# A nanobody against a betaproteobacterial esterase, swap by swap

A tyrosine in a loop of this esterase from Betaproteobacteria is the landmark of the site. In the starting model, the nanobody's CDR2 and CDR3 loops gather around its ring and the leucine next to it.

Target sequence: MIVYIHGFNSSPASHKANQLSARLTALGREDEFVCPALSHWPEEAMELLRERVALENPEEVTLVGSSLGGFYATWLTEHLGCRAVLVNPAITPHEGLRAYLGPQKNLYTGHAYEFTEGHLAQLEALYLERPGRIDRYLLIHTTGDELLDWRIAVARYRGCRQIIVAGSDHGFGEFGDYVDCVLGFAGL

Starting nanobody: EVQLVESGGGLVQAGGSLRLFCAASGFTDSLSLMAWLRQAPGKRREWVADITPDGYTNYADSVKDRFTISRDNAKNTVSLQMNSLKPEDTAIYFCARADPDGGRWDVYTVEAYDYWGQGTQVTVSS

Computed backbone of the complex, before any changes:
Amino acid sequence: MIVYIHGFNSSPASHKANQLSARLTALGREDEFVCPALSHWPEEAMELLRERVALENPEEVTLVGSSLGGFYATWLTEHLGCRAVLVNPAITPHEGLRAYLGPQKNLYTGHAYEFTEGHLAQLEALYLERPGRIDRYLLIHTTGDELLDWRIAVARYRGCRQIIVAGSDHGFGEFGDYVDCVLGFAGL
Amino acid sequence: EVQLVESGGGLVQAGGSLRLFCAASGFTDSLSLMAWLRQAPGKRREWVADITPDGYTNYADSVKDRFTISRDNAKNTVSLQMNSLKPEDTAIYFCARADPDGGRWDVYTVEAYDYWGQGTQVTVSS
């Protein structure tokens, strides 16, 4: 089972989520993919993800988290023992997203909301200083990511499998070239 | 190559209507946030309206209830129906595209958009 975890102001309609879903469908494995639509409140998002993983054997679940979704995936891996593919993951979103306090909207659904200090506090409460389950991770990071410094992620997940993609950007338009690597890590 | 080409601008009297079109070509991904922004003489470029990949629309207060953004994904076009035009609507109108997962979440600013058309002039006479 693959659980895709979308990023900040994103949705299950994300291009990367659709590339994974389409590949699994082409392999006759469409029932081995889910991407829950997450609340913008981190506690609600994590509760939904925990409930979804609880329907499975957590050690047989592979999380695929992009950006903020990678932050959530790390928490779930450390607490539940899932495998996680981290794609340009956020490390300290409670610091990095401070610039986006105020009016926000979901860039797929158009849902407007206020991004607040309360959101940042909920993110900080989920922060783990050091991941310990190094055999459970695959880090995929672009070196051209203009939002997140790839070297910070490499250091944080040192000892895990890593694919470092020269160039590109935060959106990682080339993700389709790595879908089969993701499936291989998931045992599919 | 990704291209955005605007059309439908022109001169119109106050109270009149125009419909702008934006033809998009060369996209490898089918789903993007599309917007119209405008730049009046001597002013900064400002956000006017956007339409999400799911078809949800949002409007600046100054154009709300007068303008309607729509998209036709089969034709790869975005349009802006502009009714009850006022002289203050006079501007160059730009079609723009954002990657919703590109990490630029302030879509009310020009910095959120990664592709732009060349613009089409709308002039509203008093």
């Amino acid at each position: 089972m693959i659980v895709y975890i979308h990023g900040f102001n994103s949705s299950p309609a994300s291009h990367k989520a659709n590339q994974l879903s389409a590949r699994l469908t082409a392999l006759g494995r469409e029932d081995e993919f889910v991407c829950p639509a997450l609340s913008h409140w981190p506690e609600e998002a994590m509760e939904l993800l925990r409930e979804r993983v609880a329907l499975e054997n957590p050690e047989e679940v592979t999380l695929v988290g992009s950006s903020l979704g990678g932050f959530y995936a790390t928490w779930l891996t450390e607490h539940l023992g899932c495998r996680a593919v981290l794609v340009n993951p956020a490390i300290t979103p409670h610091e990095g997203l401070r610039a986006y306090l105020g009016p926000q909207k979901n860039l797929y659904t158009g849902h407007a909301y206020e991004f607040t200090e309360g959101h940042l506090a909920q993110l900080e409460a989920l922060y783990l200083e050091r991941p310990g389950r190094i055999d459970r991770y695959l880090l995929i990071h672009t070196t051209g990511d203009e939002l997140l410094d790839w070297r910070i992620a490499v250091a944080r997940y040192r000892g895990c499998r890593q694919i470092i993609v020269a160039g590109s950007d935060h959106g990682f338009g080339e993700f389709g070239d790595y879908v089969d690597c993701v499936l291989g890590f998931a045992g599919l | 190559e990704v291209q955005l080409v605007e059309s439908g601008g022109g001169l119109v009297q106050a109270g009149g209507s125009l419909r702008l079109f934006c033809a998009a070509s060369g996209f490898t991904d089918s789903l993007s946030l599309m917007a119209w922004l405008r730049q009046a003489p001597g002013k900064r470029r400002e956000w006017v309206a956007d339409i999400t990949p799911d078809g949800y629309t949002n409007y600046a207060d100054s154009v709300k209830d007068r303008f309607t953004i729509s998209r036709d994904n089969a034709k790869n076009t975005v349009s802006l129906q502009m009714n009850s035009l006022k002289p203050e609507d006079t501007a160059i109108y730009f079609c723009a595209r954002a990657d919703p997962d590109g990490g630029r979440w302030d879509v009310y600013t020009v910095e959120a958009y990664d592709y732009w058309g060349q613009g089409t002039q709308v002039t509203v006479s008093s």

All structures here are predicted, and each effect comes from comparing computed interfaces, not from measurement. Residues are numbered sequentially along each chain, not by an antibody scheme. Each candidate makes one swap in the best design so far and is judged against it.

## CDR3 at the target's leucine

The first candidate changes binder valine 107 to isoleucine, where the valine rests against target Leu107. This is predicted to impair binding severely, so valine stays. The variant cannot be placed reliably on the target, leaving no contacts to explain why one added carbon costs so much.

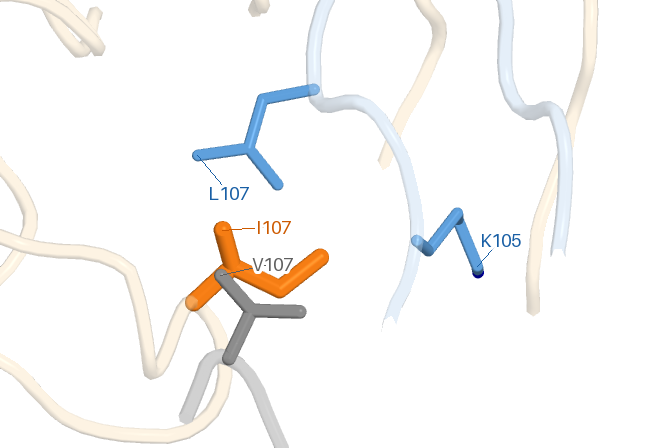
Valine 107 to isoleucine, with the old side chain in gray, the new one in orange, and target Lys105 and Leu107 in blue. The close-ups each come from a single predicted structure, whose polar contacts are dashed; the text counts only contacts that most of the models share.

## The CDR1 edge

Next comes binder leucine 31 to glutamine. The leucine only grazes target Ala13 and Asn18. The swap is predicted to improve binding, and Gln31 is carried forward. The glutamine settles against target His15, in a helix, and its amide probably suits this fairly polar patch better than a hydrocarbon does.

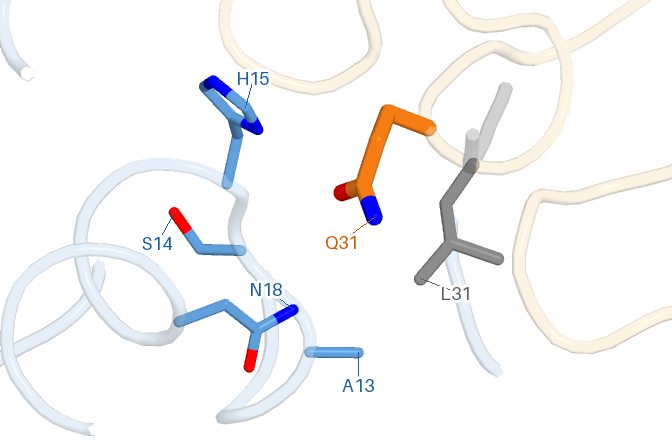
Leucine 31 to glutamine, beside target Ala13, Ser14, His15 and Asn18.

Binder aspartate 29 to phenylalanine alters a residue with no consistent contact with the target. Binding is predicted to be impaired, and the swap is dropped. The phenylalanine finds no lasting partner either, so the contacts do not explain the result.

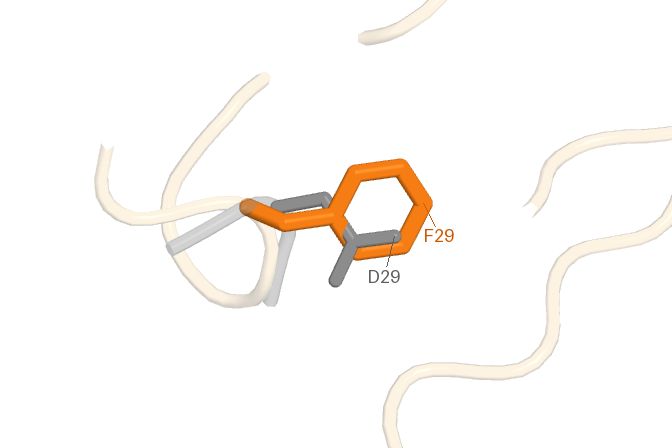
Aspartate 29 to phenylalanine, with no target residue near enough to be drawn.

## CDR2 and the hydrophobic patch under CDR3

Binder Tyr56 lies against target Thr109 and Gly110. Changing tyrosine 56 to glycine is predicted to impair binding greatly, and the tyrosine is kept. No dependable complex emerges. Glycine removes the side chain and frees the backbone, and either could unsettle CDR2.

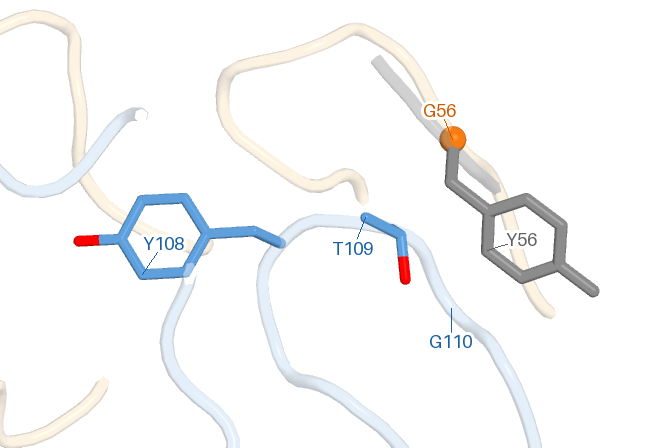
Tyrosine 56 to glycine, laid onto the earlier design's pose near target Tyr108, Thr109 and Gly110.

The next swap is binder tryptophan 105 to proline. The tryptophan hydrogen-bonds to the backbone of target Phe8 and nestles among target Phe8, Asn9, Leu97, Tyr100, Leu107 and Leu147. A large impairment is predicted, so it stays. Proline reaches only Phe8, Asn9 and Tyr100, while binder Gln31 and Val107 lose their packing on target His15 and Leu107. It has no NH to donate and is probably too small for this patch.

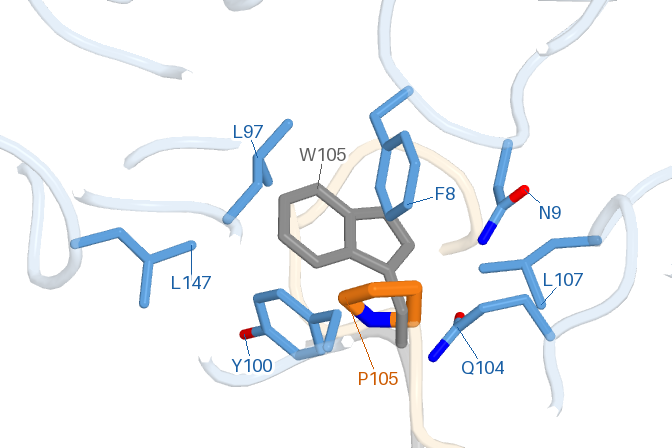
Tryptophan 105 to proline, among target Phe8, Asn9, Leu97, Tyr100, Leu107 and Leu147.

Binder asparagine 58 to valine replaces a residue that just brushes target Lys105. It is predicted to impair binding and is set aside. Valine makes only glancing contact with target Lys105 and Gly110, and a nonpolar group is plausibly a poorer neighbour for the charged lysine.

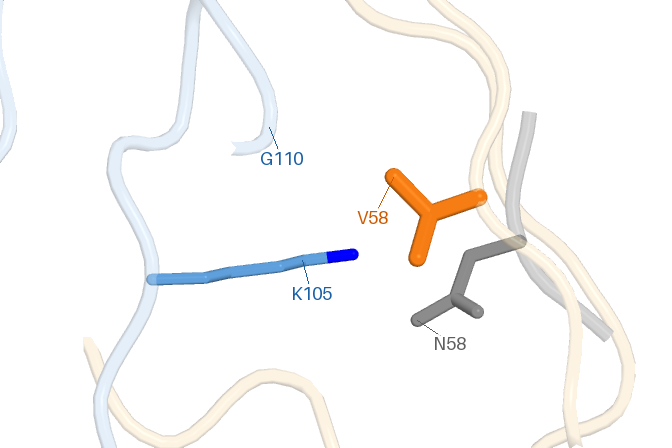
Asparagine 58 to valine, near target Lys105 and Gly110.

Binder tryptophan 105 to alanine takes away the indole that bonds to the target's Phe8 backbone and spans the hydrophobic patch. The prediction is heavily impaired binding, and the best design so far stands. Alanine touches only target Tyr100. The backbone of binder Gly103 gains a hydrogen bond to that tyrosine, but binder Val107 comes off target Leu107. The new bond apparently cannot repay the lost packing.

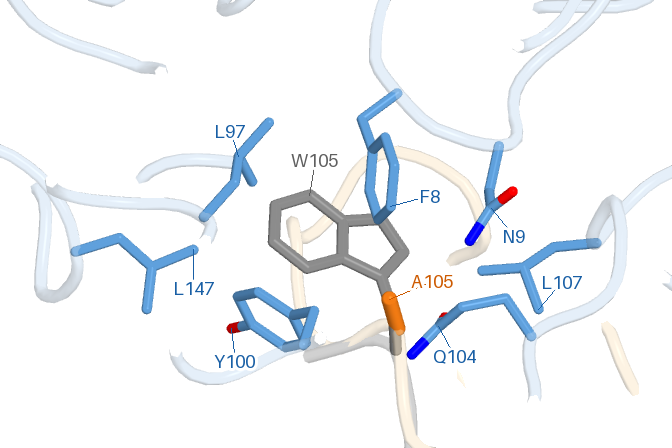
Tryptophan 105 to alanine, with target Phe8, Leu97, Tyr100, Leu107 and Leu147 around it.

Binder tryptophan 105 to methionine puts a flexible hydrophobic chain where the ring meets those same aromatic residues and leucines. This is predicted to impair binding sharply, so tryptophan remains. Methionine touches target Phe8 and Tyr100 but misses the leucines and the hydrogen bond. Elsewhere, binder Asp101 gains packing on target Ser14, and binder Gln31 loses it on target His15. Hydrophobicity alone seems insufficient, though these swaps cannot separate the indole's shape from its NH.

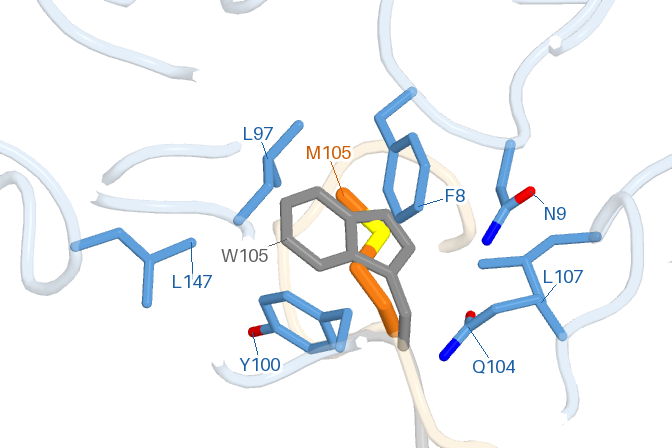
Tryptophan 105 to methionine, facing target Phe8, Leu97, Tyr100, Leu107 and Leu147.

## CDR2 along the target's tyrosine loop

Binder Asp50 forms a salt bridge with target Lys105. Swapping aspartate 50 to glutamine brings a large predicted impairment and is not kept. The nanobody's placement becomes uncertain. Glutamine is longer and neutral, so losing the charge pair is the likely cause.

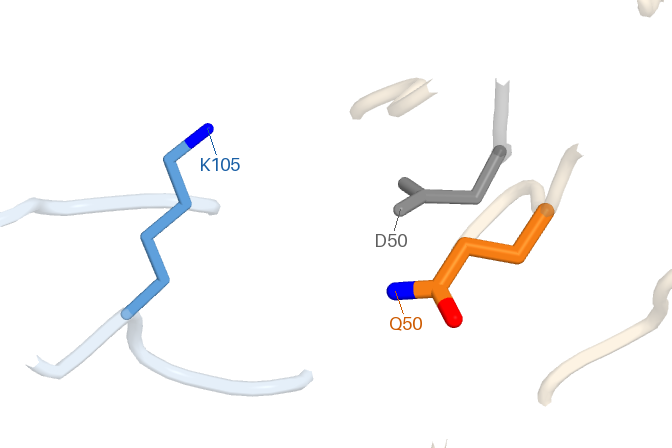
Aspartate 50 to glutamine, opposite target Lys105.

Binder tyrosine 56 to valine shrinks the side chain lying on target Thr109 and Gly110. Predicted binding is essentially unchanged, and the design retains tyrosine. Valine covers the same target residues. Taken with the glycine result, this suggests that the position needs some side chain, but not necessarily an aromatic one.

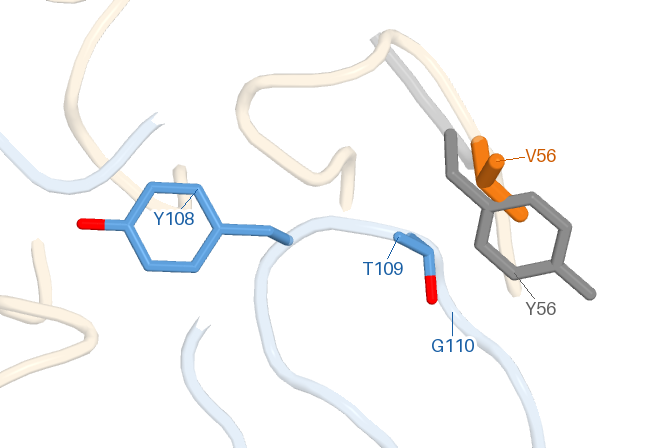
Tyrosine 56 to valine, alongside target Tyr108, Thr109 and Gly110.

In binder proline 53 to leucine, the outgoing ring sits against target Tyr108, the landmark tyrosine. The swap is predicted to impair binding badly, so proline stays. There is no trustworthy bound model to inspect, but proline may both shape the CDR2 turn and fit where leucine cannot.

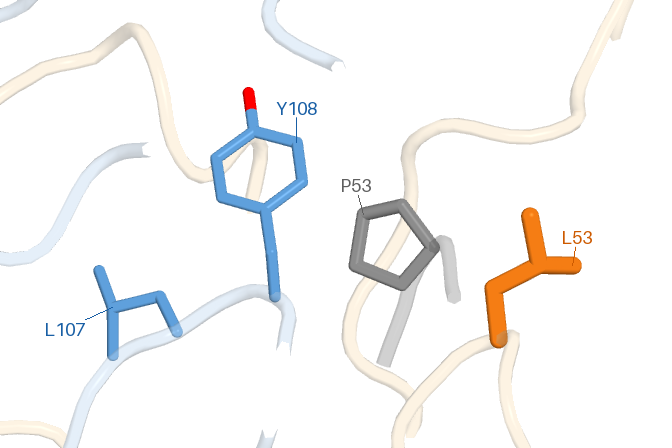
Proline 53 to leucine, next to target Leu107 and Tyr108.

## Polar contacts from CDR3 and CDR2

Binder arginine 104 to glycine changes the salt-bridge partner of target Glu146. Predicted binding is greatly impaired, and arginine is retained. The variant has no well-defined position on the target, which could reflect the missing charge, a floppier CDR3 beside binder Trp105, or both.

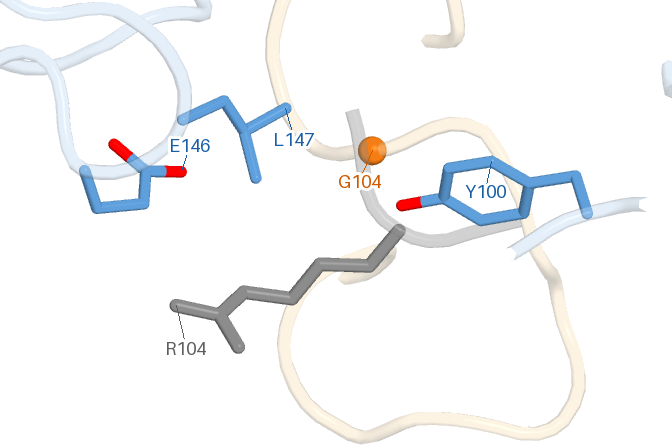
Arginine 104 to glycine, near target Tyr100, Glu146 and Leu147.

Binder Asp101 hydrogen-bonds to target Ser10, Ser14 and Tyr108, and also leans on that tyrosine. Changing aspartate 101 to glutamate leaves predicted binding about level, so aspartate stays. Glutamate keeps the Ser10 and Tyr108 interactions, loses the Ser14 bond, and adds packing on target His15 and a salt bridge to target Lys16. Binder Tyr56 slips off target Gly110. The gains and losses may simply cancel.

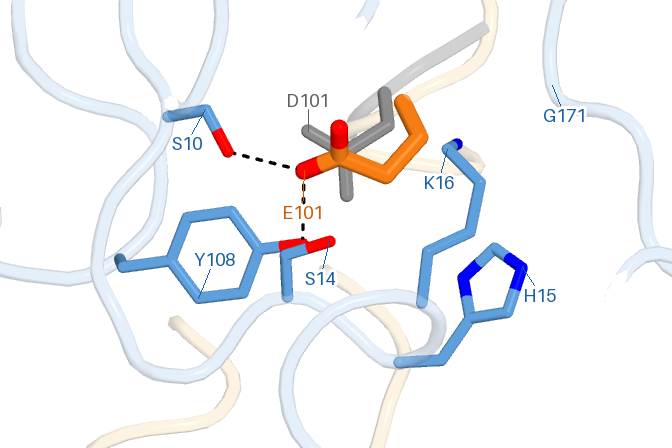
Aspartate 101 to glutamate, among target Ser10, Ser14, His15, Lys16 and Tyr108.

Binder threonine 52 to serine removes a methyl group. The threonine presses against target Leu107 and Tyr108 and hydrogen-bonds to the latter's backbone. A severe impairment is predicted, and the swap is discarded. No reliable arrangement of the complex is found. Since serine still has a hydroxyl, the methyl probably matters, either for packing or for aiming that hydroxyl.

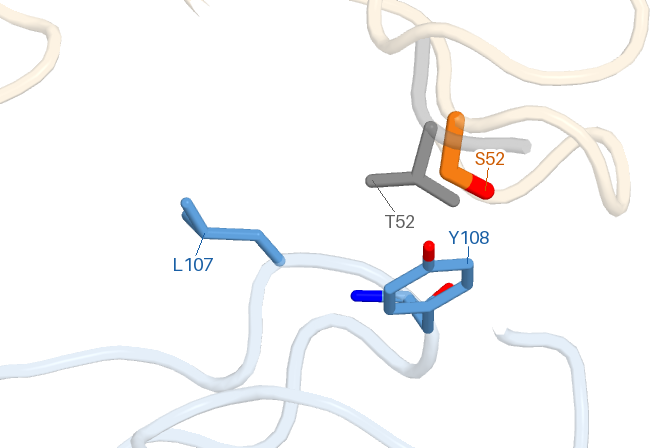
Threonine 52 to serine, overlaid on the earlier design's pose beside target Leu107 and Tyr108.

Binder aspartate 101 to leucine exchanges the carboxylate bonded to target Ser10, Ser14 and Tyr108 for a hydrocarbon of similar shape. It is predicted to impair binding drastically and goes no further. How this variant would sit is unresolved. Given that glutamate is tolerated, the target's hydroxyls appear to need a hydrogen-bond acceptor more than a particular chain length.

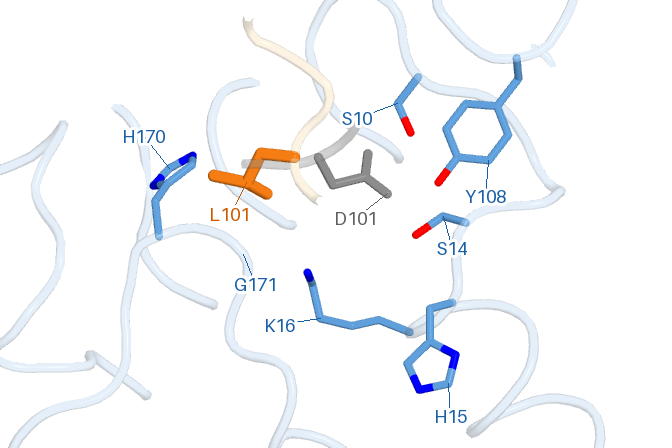
Aspartate 101 to leucine, placed on the earlier design's pose near target Ser10, Ser14, His15, Lys16 and Tyr108.

## Around target Lys105 and Leu107

Binder leucine 33 to tyrosine enlarges a CDR1 residue that touches target Leu107. This is predicted to impair binding, so leucine is kept. Tyrosine holds that contact and adds a hydrogen bond to target Lys105, but binder Tyr56 loses target Gly110 and binder Asp101 loses its bond to target Ser14. The bigger ring may shift its neighbours enough to outweigh the new bond.

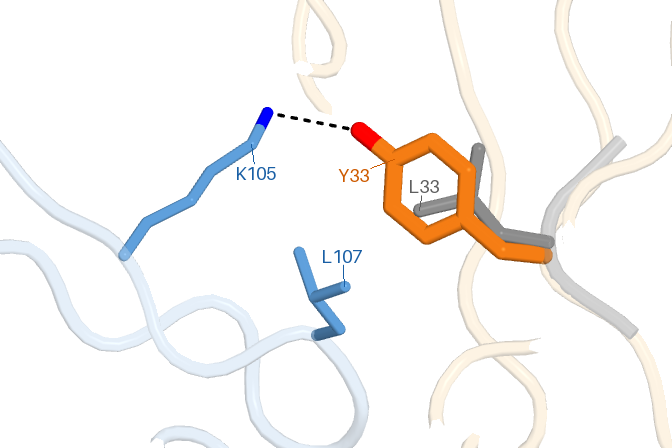
Leucine 33 to tyrosine, by target Lys105 and Leu107.

Binder asparagine 58 to aspartate puts a charge on the side chain that skims target Lys105. Binding is predicted to improve, and Asp58 joins Gln31 in the best design so far. The aspartate forms a salt bridge with the lysine, although binder Tyr56 no longer touches target Gly110. With valine below asparagine and aspartate above it, charge complementarity is the likely explanation.

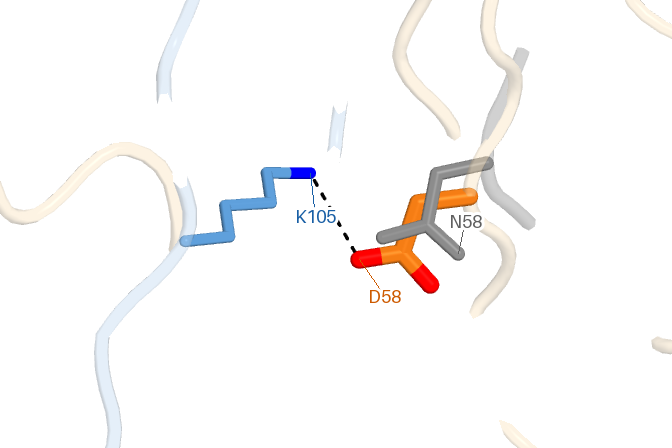
Asparagine 58 to aspartate, facing target Lys105.

Binder valine 107 to tryptophan brings a large ring to the position resting on target Leu107. Predicted binding hardly changes, and valine stays. The tryptophan lies against target Lys105 instead. Binder Tyr56 regains target Gly110, binder Trp105 adds a backbone hydrogen bond to target Gln104, and binder Asp106 meets target Tyr100. However, binder Gln31 loses its bond and packing with target His15, and binder Leu33 leaves target Leu107. This looks like an even trade, and it means size alone cannot explain the isoleucine result.

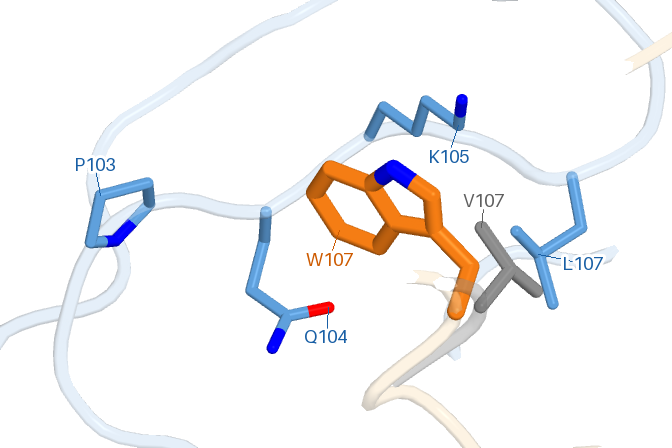
Valine 107 to tryptophan, near target Pro103, Gln104, Lys105 and Leu107.

## The whole interface

The best design overall carries leucine 31 to glutamine and asparagine 58 to aspartate. Together they are predicted to improve binding greatly over the start, and the interface is modelled with confidence.

Final nanobody: EVQLVESGGGLVQAGGSLRLFCAASGFTDSQSLMAWLRQAPGKRREWVADITPDGYTDYADSVKDRFTISRDNAKNTVSLQMNSLKPEDTAIYFCARADPDGGRWDVYTVEAYDYWGQGTQVTVSS

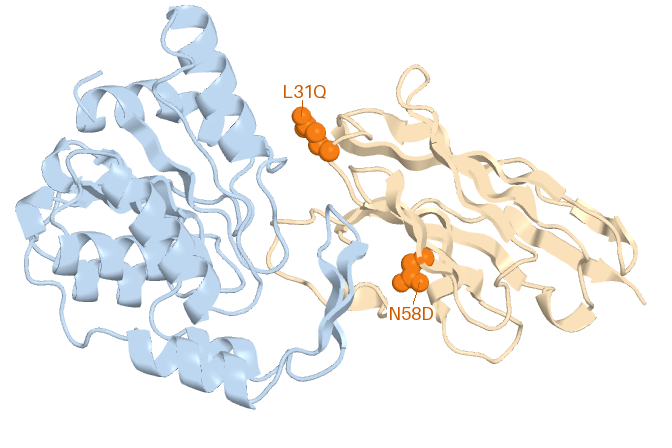
The final complex, with the target in pale blue, the binder in pale orange, and the changed side chains, Gln31 and Asp58, as orange spheres.

The predictions favor a close fit around target Leu107 and Tyr108, supplied by binder Leu33, Thr52, Pro53, Asp54, Pro100 and Val107. They also favor tryptophan at binder position 105, spanning the hydrophobic patch and bonding to the target's Phe8 backbone. At binder position 56, either tyrosine or valine serves.

Around that core, the preference is for matched polar groups: aspartates at binder positions 50 and 58 for target Lys105, either acidic residue at binder 101 for target Ser10 and Tyr108, and glutamine at binder 31, which packs and hydrogen-bonds with target His15. Binder Arg104 is worth keeping, although its salt bridge is not among the final model's contacts.

On the binder, the predictions argue against nonpolar side chains at 58 or 101, loss of the charge at 50, glycine at 56 or 104, smaller residues at 105, and added bulk at 29, 33 or 53. They also caution against trusting conservative swaps near target Leu107, where both serine at binder 52 and isoleucine at binder 107 carry a large predicted cost.